Researcher: The target is the ribonuclease P protein component from Acidimicrobiia: MIVPIRERRTFQALRTNGTRVRRGPLSVVFVADDANGPPRVAYAMSKRVGGAVVRNRLRRRLRAICSDLARTGRIPPGALLFSAGPEAARRNPDELRNDVVCLLDALQAHRFRAQVDR

The starting antibody Fv, numbered sequentially along each chain, is: VH: EVQLVESGGGLVQPGRSLRLSCTASGFTFSEYDMSWVRQAPGKGLEWVAEITVKVFRYHTEYAESVKGRFTISRDDSKSIVYLQMNSLRTEDTALYYCTRRSVVIDPETQEVYFFMDVWGKGTTVTVSS VL: DIQMTQSPSSVSASVGDRVTITCRASQSISSYLNWYQQKPGKAPKLLIYAASSLYSGVPSRFSGSGSGTDFTLTISSLQPEDFASYFCQQTFMPKPTFGGGTKVEME

Structure prediction before any mutation:
């Protein structure tokens, strides 16, 4: 189960303290929450994605993916803000779901950064 | 030193079961996704199974060739990942590697990339009559 | 599932040679491709991630290129320790798949 982000303080925490990751045309900002409550999710669609109909359809597709993943425990507890660029609207269903899964997997890992310079 | 050590391989008859273990050391095991990858004699690599961490309720995924027969699990207190292999077939004959799945985030673009950066030496499973 | 096709299946080369190995994906995988080296009797070792990014500790004679469906691994000047098999791996989809491998052997 997921719920919307409603509080201004939560959006401010995402801006100032959030972990940002990107996979192709999608990105997510995450702030961990120690509470056992449901994940709180919001969706910010760039106007470059398209008109209101296109943006609302993409928002609905992302919400459906997130709801399904939450049912199987794939979304970390906390607040998540998804953002999409223009290429996201052209993703087929499997590709869009995979982009979301990759973002969520990256958030749950304690990242061991590949050592490029020691 | 970061290390993965597999054990539990052996010779078994078709239809039998075997449990592989992989002991991890030198890193915070509970924070990493873990996988099994196998390599049949003289063949390429085949991903078998993956298990995530506790915060994601240890979600698992399987290759179609083993789904329903193999079960991956982990014990974070012992730093061990397991592969329970049931209803073994001759085509399951392979060297089985335990791997750590890691992520890197590009600092400029924030793009995420996944790879298997730590591998064990493997344990051999032979399924024959 | 995304199929990864490597060519050639083997190549004979001498120390100092430039060696190029190709990997083709059955659909676009953007740049989500890794290269691994496997010496006989040893576990695979990561060389390159994100199609072209060199993993830590990997010699600069190794390089990767490509995006979409066609990718190459290049060894600019083959060294004795480079005789091995090389595998590509896609990580675009959650169930990763590997190429069949390319064996680089002494001529």
């Amino acid at each position: 189960m997921i719920v919307p982000i409603r509080e201004r303080r939560t959006f401010q925490a995402l801006r100032t303290n959030g972990t940002r990751v990107r996979r192709g045309p999608l990105s997510v900002v995450f702030v961990a929450d120690d509470a056992n409550g449901p994940p709180r999710v919001a969706y910010a669609m760039s106007k470059r994605v398209g008109g209101a109909v296109v943006r609302n359809r993409l928002r609905r597709r992302l919400r459906a993916i997130c709801s399904d993943l939450a049912r199987t425990g794939r979304i970390p507890p906390g607040a998540l803000l998804f953002s999409a660029g223009p290429e996201a609207a052209r993703r087929n269903p499997d590709e869009l779901r995979n982009d979301v899964v990759c973002l969520l997997d990256a958030l749950q890992a304690h990242r061991f950064r590949a050592q490029v310079d020691r | 030193e970061v290390q993965l050590v597999e054990s539990g391989g052996g010779l078994v008859q078709p239809g039998r079961s075997l449990r592989l273990s992989c002991t991890a050391s030198g890193f915070t095991f509970s924070e990493y996704d873990m996988s099994w990858v196998r390599q049949a004699p003289g063949k390429g690599l085949e991903w078998v199974a993956e298990i995530t961490v506790k915060v994601f309720r240890y979600h698992t995924e399987y290759a179609e060739s083993v789904k329903g027969r193999f079960t991956i699990s982990r014990d974070d207190s012992k730093s061990i990942v397991y592969l329970q292999m049931n209803s073994l077939r001759t085509e399951d004959t392979a060297l089985y590697y335990c791997t750590r799945r890691s992520v890197v985030i590009d600092p400029e673009t924030q793009e995420v990339y996944f790879f298997m950066d730590v591998w064990g030496k493997g344990t051999t499973v032979t399924v024959s009559s | 599932d995304i199929q990864m096709t490597q060519s050639p299946s083997s190549v004979s080369a001498s120390v100092g040679d430039r060696v190029t190995i190709t990997c083709r994906a059955s659909q676009s995988i953007s740049s989500y491709l890794n290269w691994y080296q496997q010496k006989p009797g040893k576990a695979p070792k990561l060389l390159i991630y994100a199609a072209s990014s060199l993993y830590s500790g990997v010699p600069s004679r190794f390089s990767g290129s490509g995006s979409g469906t066609d990718f190459t691994l290049t060894i600019s000047s083959l060294q004795p320790e480079d005789f091995a098999s090389y595998f590509c791996q896609q990580t675009f989809m959650p169930k990763p798949t590997f190429g069949g491998g390319t064996k680089v052997e002494m001529e």

Modeller: Every structure and binding outcome here comes from computation, not from measurement.

Researcher: What happens in the first round, with heavy D33M/F114G?

Modeller: The variant is far less likely to bind, by the model, so the start remains the working design. Heavy D33 in CDR-H1 hydrogen-bonds to target Q108, and heavy F114 in CDR-H3 lies against target helix residues C102, D105 and A106. With both replaced, the antibody cannot be placed reliably. Losing either the carboxylate or the ring could be responsible.

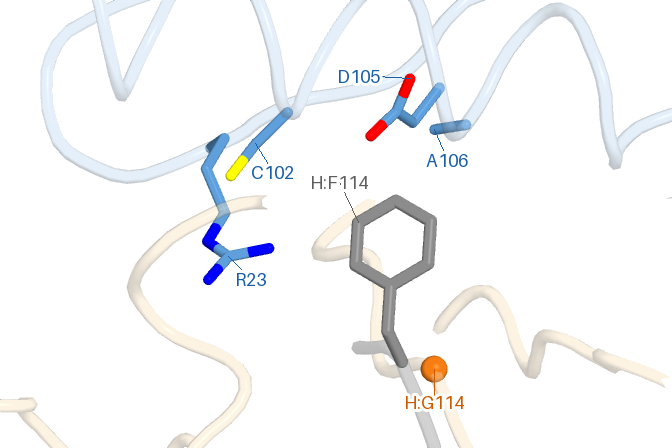
Heavy F114G near target C102, D105 and A106, with the old side chain gray, the new one orange and target residues blue. Throughout, dashed lines are the polar contacts of just the one model drawn; the text counts only contacts that most of the models share.

Researcher: What about heavy E111D, in CDR-H3?

Modeller: Predicted binding becomes less likely. The glutamate rests against target R22 and R23 and hydrogen-bonds to the backbone of G24. Aspartate makes only a salt bridge to target R22, and heavy V104 loses touch with target A114. The shorter side chain probably cannot reach that backbone, so glutamate stays.

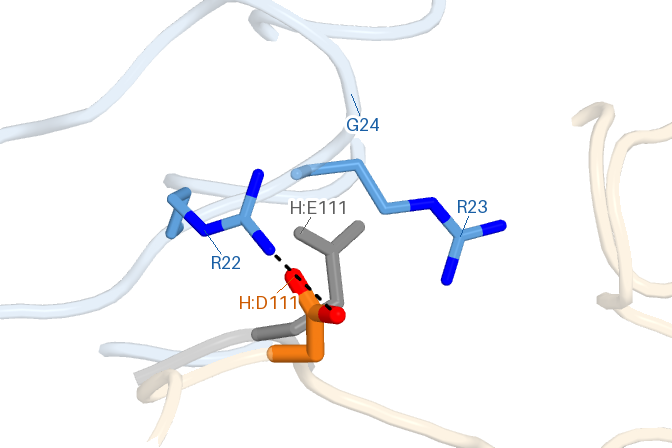
Heavy E111D beside target R22, R23 and G24.

Researcher: And next door, heavy V112M?

Modeller: The model makes this one far less likely to bind, and it is dropped. Valine nestles among target V21, R23 and A106, while its backbone hydrogen-bonds to target R22 and R23. Methionine yields no dependable structure, so I can only infer that its length crowds a tight site.

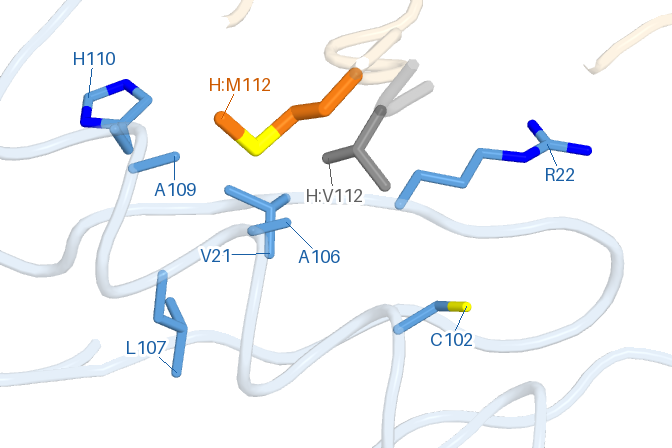
Heavy V112M among target residues including V21, R22 and A106.

Researcher: How does light Y32V, in CDR-L1, fare?

Modeller: Binding is far less likely, by the model, so tyrosine stays. Its ring lies against target R23, and it hydrogen-bonds to the backbone of target G24. The valine variant has no trustworthy placement, but a small aliphatic side chain would presumably supply neither interaction.

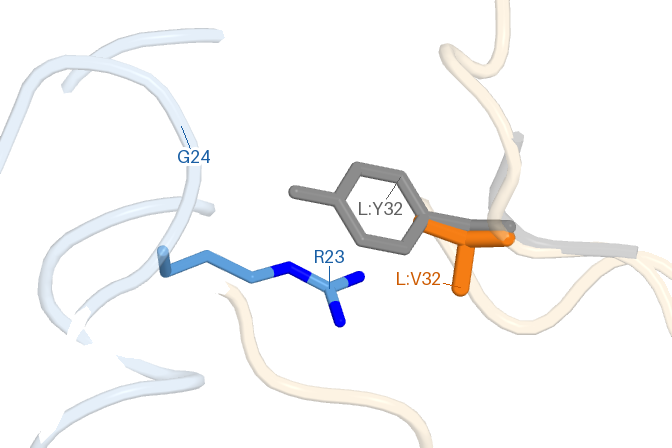
Light Y32V, laid onto the earlier design's pose, with target R23 and G24.

Researcher: What does heavy Q110F do in CDR-H3?

Modeller: It makes the antibody more likely to bind, by the model, and enters the working design. Glutamine touches target R20 and pairs backbone to backbone with R22. Phenylalanine preserves both interactions and also reaches target V21. The ring plausibly covers more nonpolar surface on this strand without disturbing the pairing.

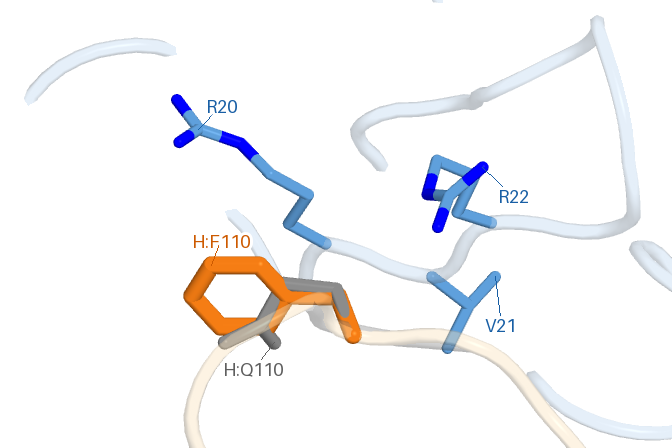
Heavy Q110F alongside target R20, V21 and R22.

Researcher: On that background, what comes of heavy V112T?

Modeller: The predicted chance of binding is about the same, and valine is retained. Threonine keeps the backbone bonds to target R22 and R23 and the contact with A106. It gives up target V21 but adds a side-chain hydrogen bond to the R22 backbone. Taken with methionine, this suggests that a compact, branched shape matters more than being strictly nonpolar.

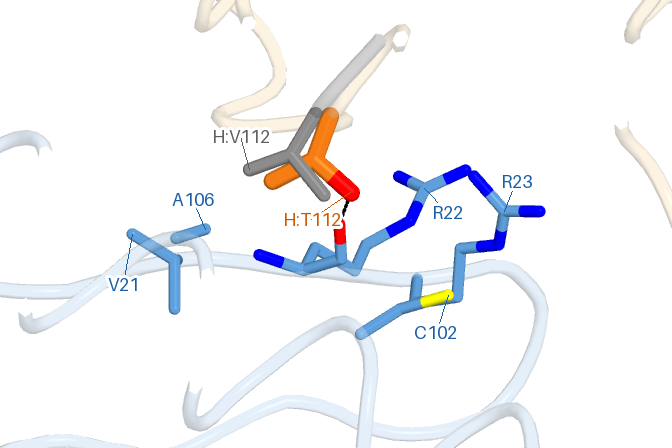
Heavy V112T with target V21, R22, R23 and A106.

Researcher: And light T91S, in CDR-L3?

Modeller: By the model, it is about as likely to bind, so the working design keeps threonine. Either residue hydrogen-bonds to target R23 through its backbone, which may explain why the methyl group matters little. Heavy V55 gains contact with target Q108, and light F92 a backbone bond to target R23, with no clear benefit.

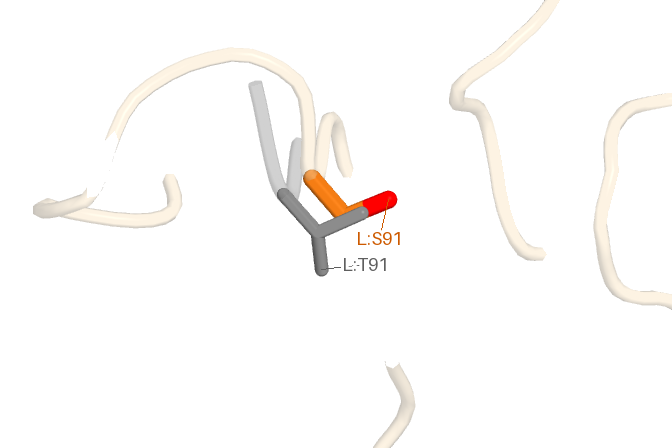
Light T91S, with no target residue near enough to be drawn.

Researcher: Where does heavy E111Q land?

Modeller: Roughly level in predicted likelihood of binding, and it is not carried forward. In the working design, the glutamate also forms a salt bridge with target R22. Glutamine loses that, and heavy T109 loses its backbone bond to the same arginine. However, glutamine still lies along target R22 and R23 and bonds to the G24 backbone. Given the aspartate result, reach appears to count for more than charge.

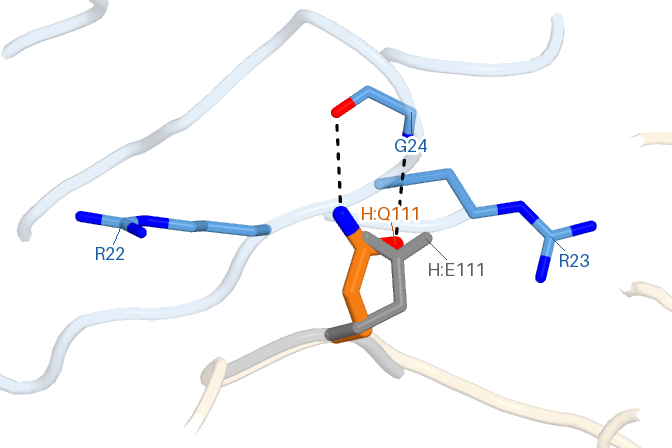
Heavy E111Q next to target R22, R23 and G24.

Researcher: What is the effect of heavy F114K?

Modeller: The antibody becomes far less likely to bind, by the model, so phenylalanine remains. Lysine still touches target C102 and D105, and even forms a salt bridge with D105, but it loses A106. A charge pair probably cannot repay the loss of a broad ring against the helix and the cost of partly burying an amine.

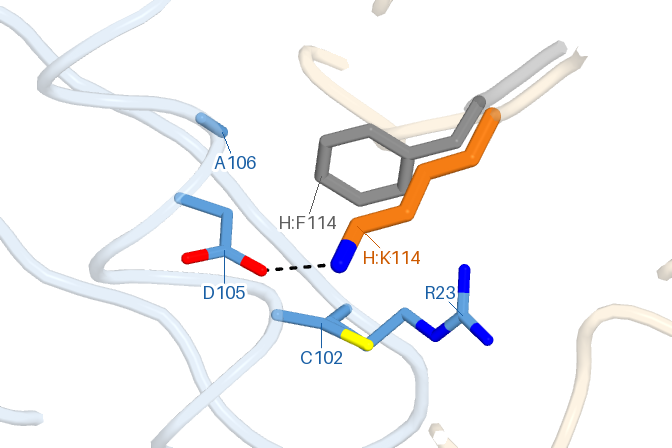
Heavy F114K with target R23, C102, D105 and A106.

Researcher: How about heavy Y32F/E111D?

Modeller: That pair is far less likely to bind in the prediction and is set aside. Heavy Y32 in CDR-H1 only grazes target F112, and phenylalanine there has no consistent contact. Aspartate keeps the salt bridge to target R22, but loses the close fit along R22 and R23 and the bond to G24. The drop exceeds that for heavy E111D alone, though the background has changed too, so the extra cost cannot be pinned on heavy Y32F.

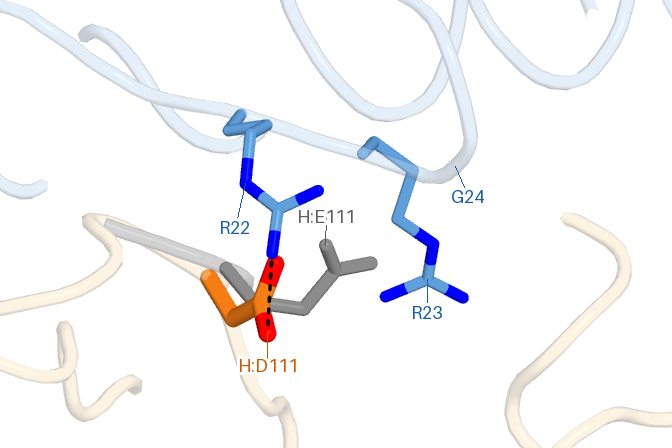
Heavy E111D, from the paired replacement, with target R22, R23 and G24.

Researcher: In CDR-H2, what follows from heavy F56Q/R57K?

Modeller: Binding is more likely, by the model, and both replacements join the working design. Heavy F56 sits against target R74, P76 and Q108. Glutamine keeps the contact with target Q108 and hydrogen-bonds to D105, while heavy V55 also meets target Q108. Heavy K57 touches target G73 just as the arginine does. A polar partner for the target's aspartate is a plausible advantage, but neither replacement appears alone, so the credit cannot be divided.

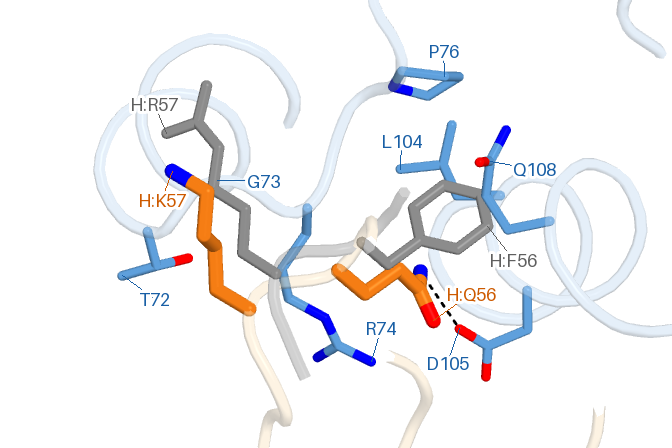
Heavy F56Q/R57K among target G73, R74, P76, D105 and Q108.

Researcher: What about heavy E111Q together with light Y32W?

Modeller: The model finds that combination far less likely to bind, and neither is kept. Glutamine again loses the salt bridge to target R22 while holding its other contacts. Tryptophan touches target R23 and G24 but lacks tyrosine's hydrogen bond to the G24 backbone. Since heavy E111Q alone changes little, suspicion falls on the bulkier ring and missing hydroxyl, although this round does not isolate them.

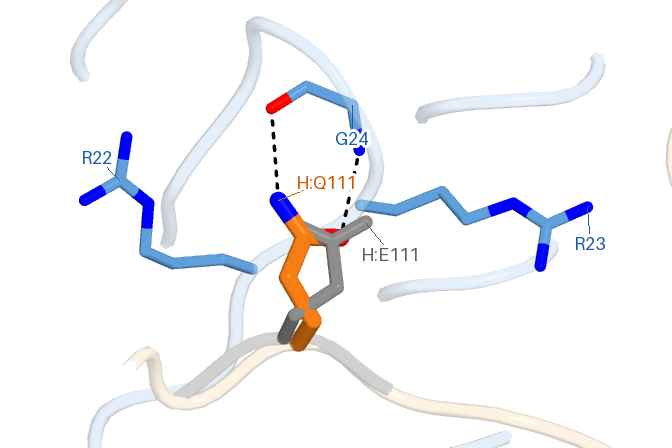
Heavy E111Q, from the paired replacement, beside target R22, R23 and G24.

Researcher: How does heavy R101Q, in CDR-H3, compare?

Modeller: It is less likely to bind, by the model, so arginine stays. Heavy R101 forms a salt bridge with target D105. With glutamine, the antibody sits differently, and the new side chain hydrogen-bonds to target R8 instead. The charge pair may help hold the antibody in register on the helix.

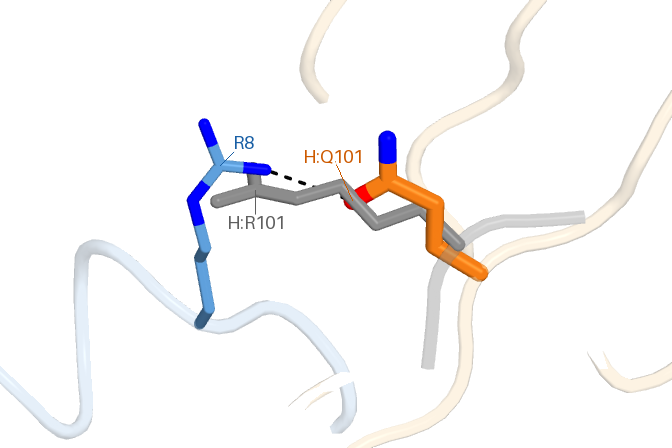
Heavy R101Q and target R8, with the old binder laid onto the new pose.

Researcher: And heavy I105L, in the same loop?

Modeller: The modelled likelihood of binding falls, and isoleucine is retained. Both side chains touch target V21, so the contacts do not explain the difference.

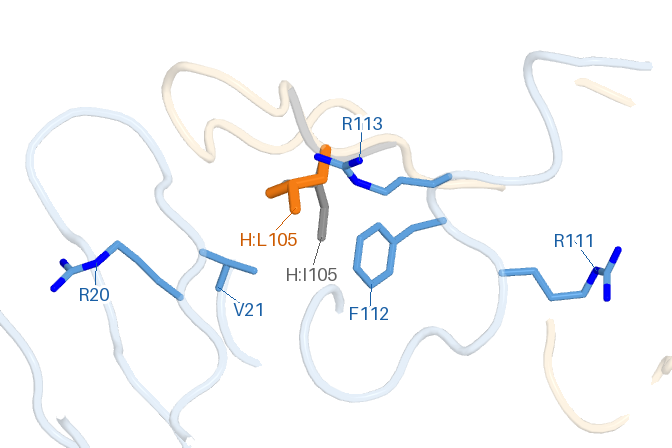
Heavy I105L near target V21, R111 and F112.

Researcher: What does light P94I do in CDR-L3?

Modeller: This variant is more likely to bind, by the model, and becomes the working design. Proline simply rests on target N98. Isoleucine makes a backbone hydrogen bond to that residue and reaches target V101 and C102. Replacing proline frees a backbone NH, and the branched side chain probably suits this nonpolar patch of helix. Elsewhere, heavy E61 gains a salt bridge to target R74, heavy V103 meets target A106, and heavy I105 pairs its backbone with that of target A114.

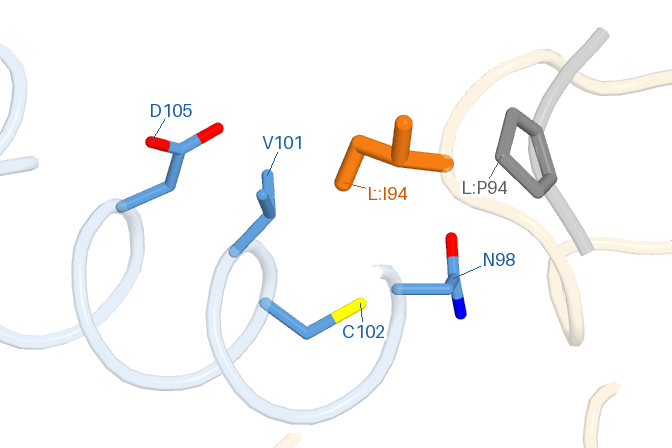
Light P94I with target N98, V101, C102 and D105.

Researcher: What about heavy E108Y, in CDR-H3?

Modeller: Predicted binding is about as likely as before, so glutamate stays. It has no lasting target contact, whereas tyrosine reaches target V116 and R118. Meanwhile, heavy V55 loses target P77. The changes may offset each other, or contact with the target's tail may be worth little.

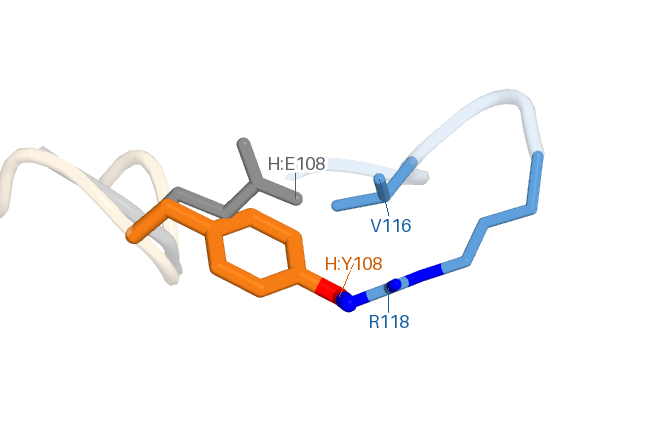
Heavy E108Y beside target V116 and R118.

Researcher: Which design ranks highest overall?

Modeller: The one carrying heavy F56Q/R57K/Q110F and light P94I. By the model, it is far more likely to bind than the start, and its interface is predicted with confidence. Its sequence is: VH: EVQLVESGGGLVQPGRSLRLSCTASGFTFSEYDMSWVRQAPGKGLEWVAEITVKVQKYHTEYAESVKGRFTISRDDSKSIVYLQMNSLRTEDTALYYCTRRSVVIDPETFEVYFFMDVWGKGTTVTVSS VL: DIQMTQSPSSVSASVGDRVTITCRASQSISSYLNWYQQKPGKAPKLLIYAASSLYSGVPSRFSGSGSGTDFTLTISSLQPEDFASYFCQQTFMIKPTFGGGTKVEME

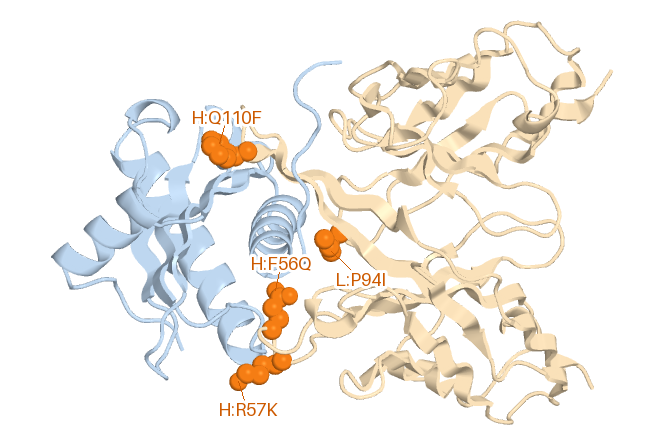
The whole final complex, with the target pale blue, the binder pale orange and side chains that differ from the start as orange spheres.

Researcher: So what does this target want from a binder?

Modeller: Along the target's R20 to R23 strand, the predictions favor backbone pairing with CDR-H3, supported by phenylalanine at heavy 110 and compact valine or threonine at heavy 112. They also favor hydrogen bonds to the backbone of target G24, from glutamate or glutamine at heavy 111 and tyrosine at light 32. At heavy 105, isoleucine is preferred to leucine.

On the target helix, they favor an aromatic ring at heavy 114, isoleucine at light 94, and arginine at heavy 101 to pair with target D105. Nearby, heavy Q56 and K57 are favored as a pair.

They argue against shortening heavy 111, lengthening heavy 112, putting lysine at heavy 114, neutralizing heavy 101 or giving up the tyrosine at light 32. An added salt bridge or peripheral contact need not make predicted binding more likely, and a close fit along the strand and helix appears to matter more.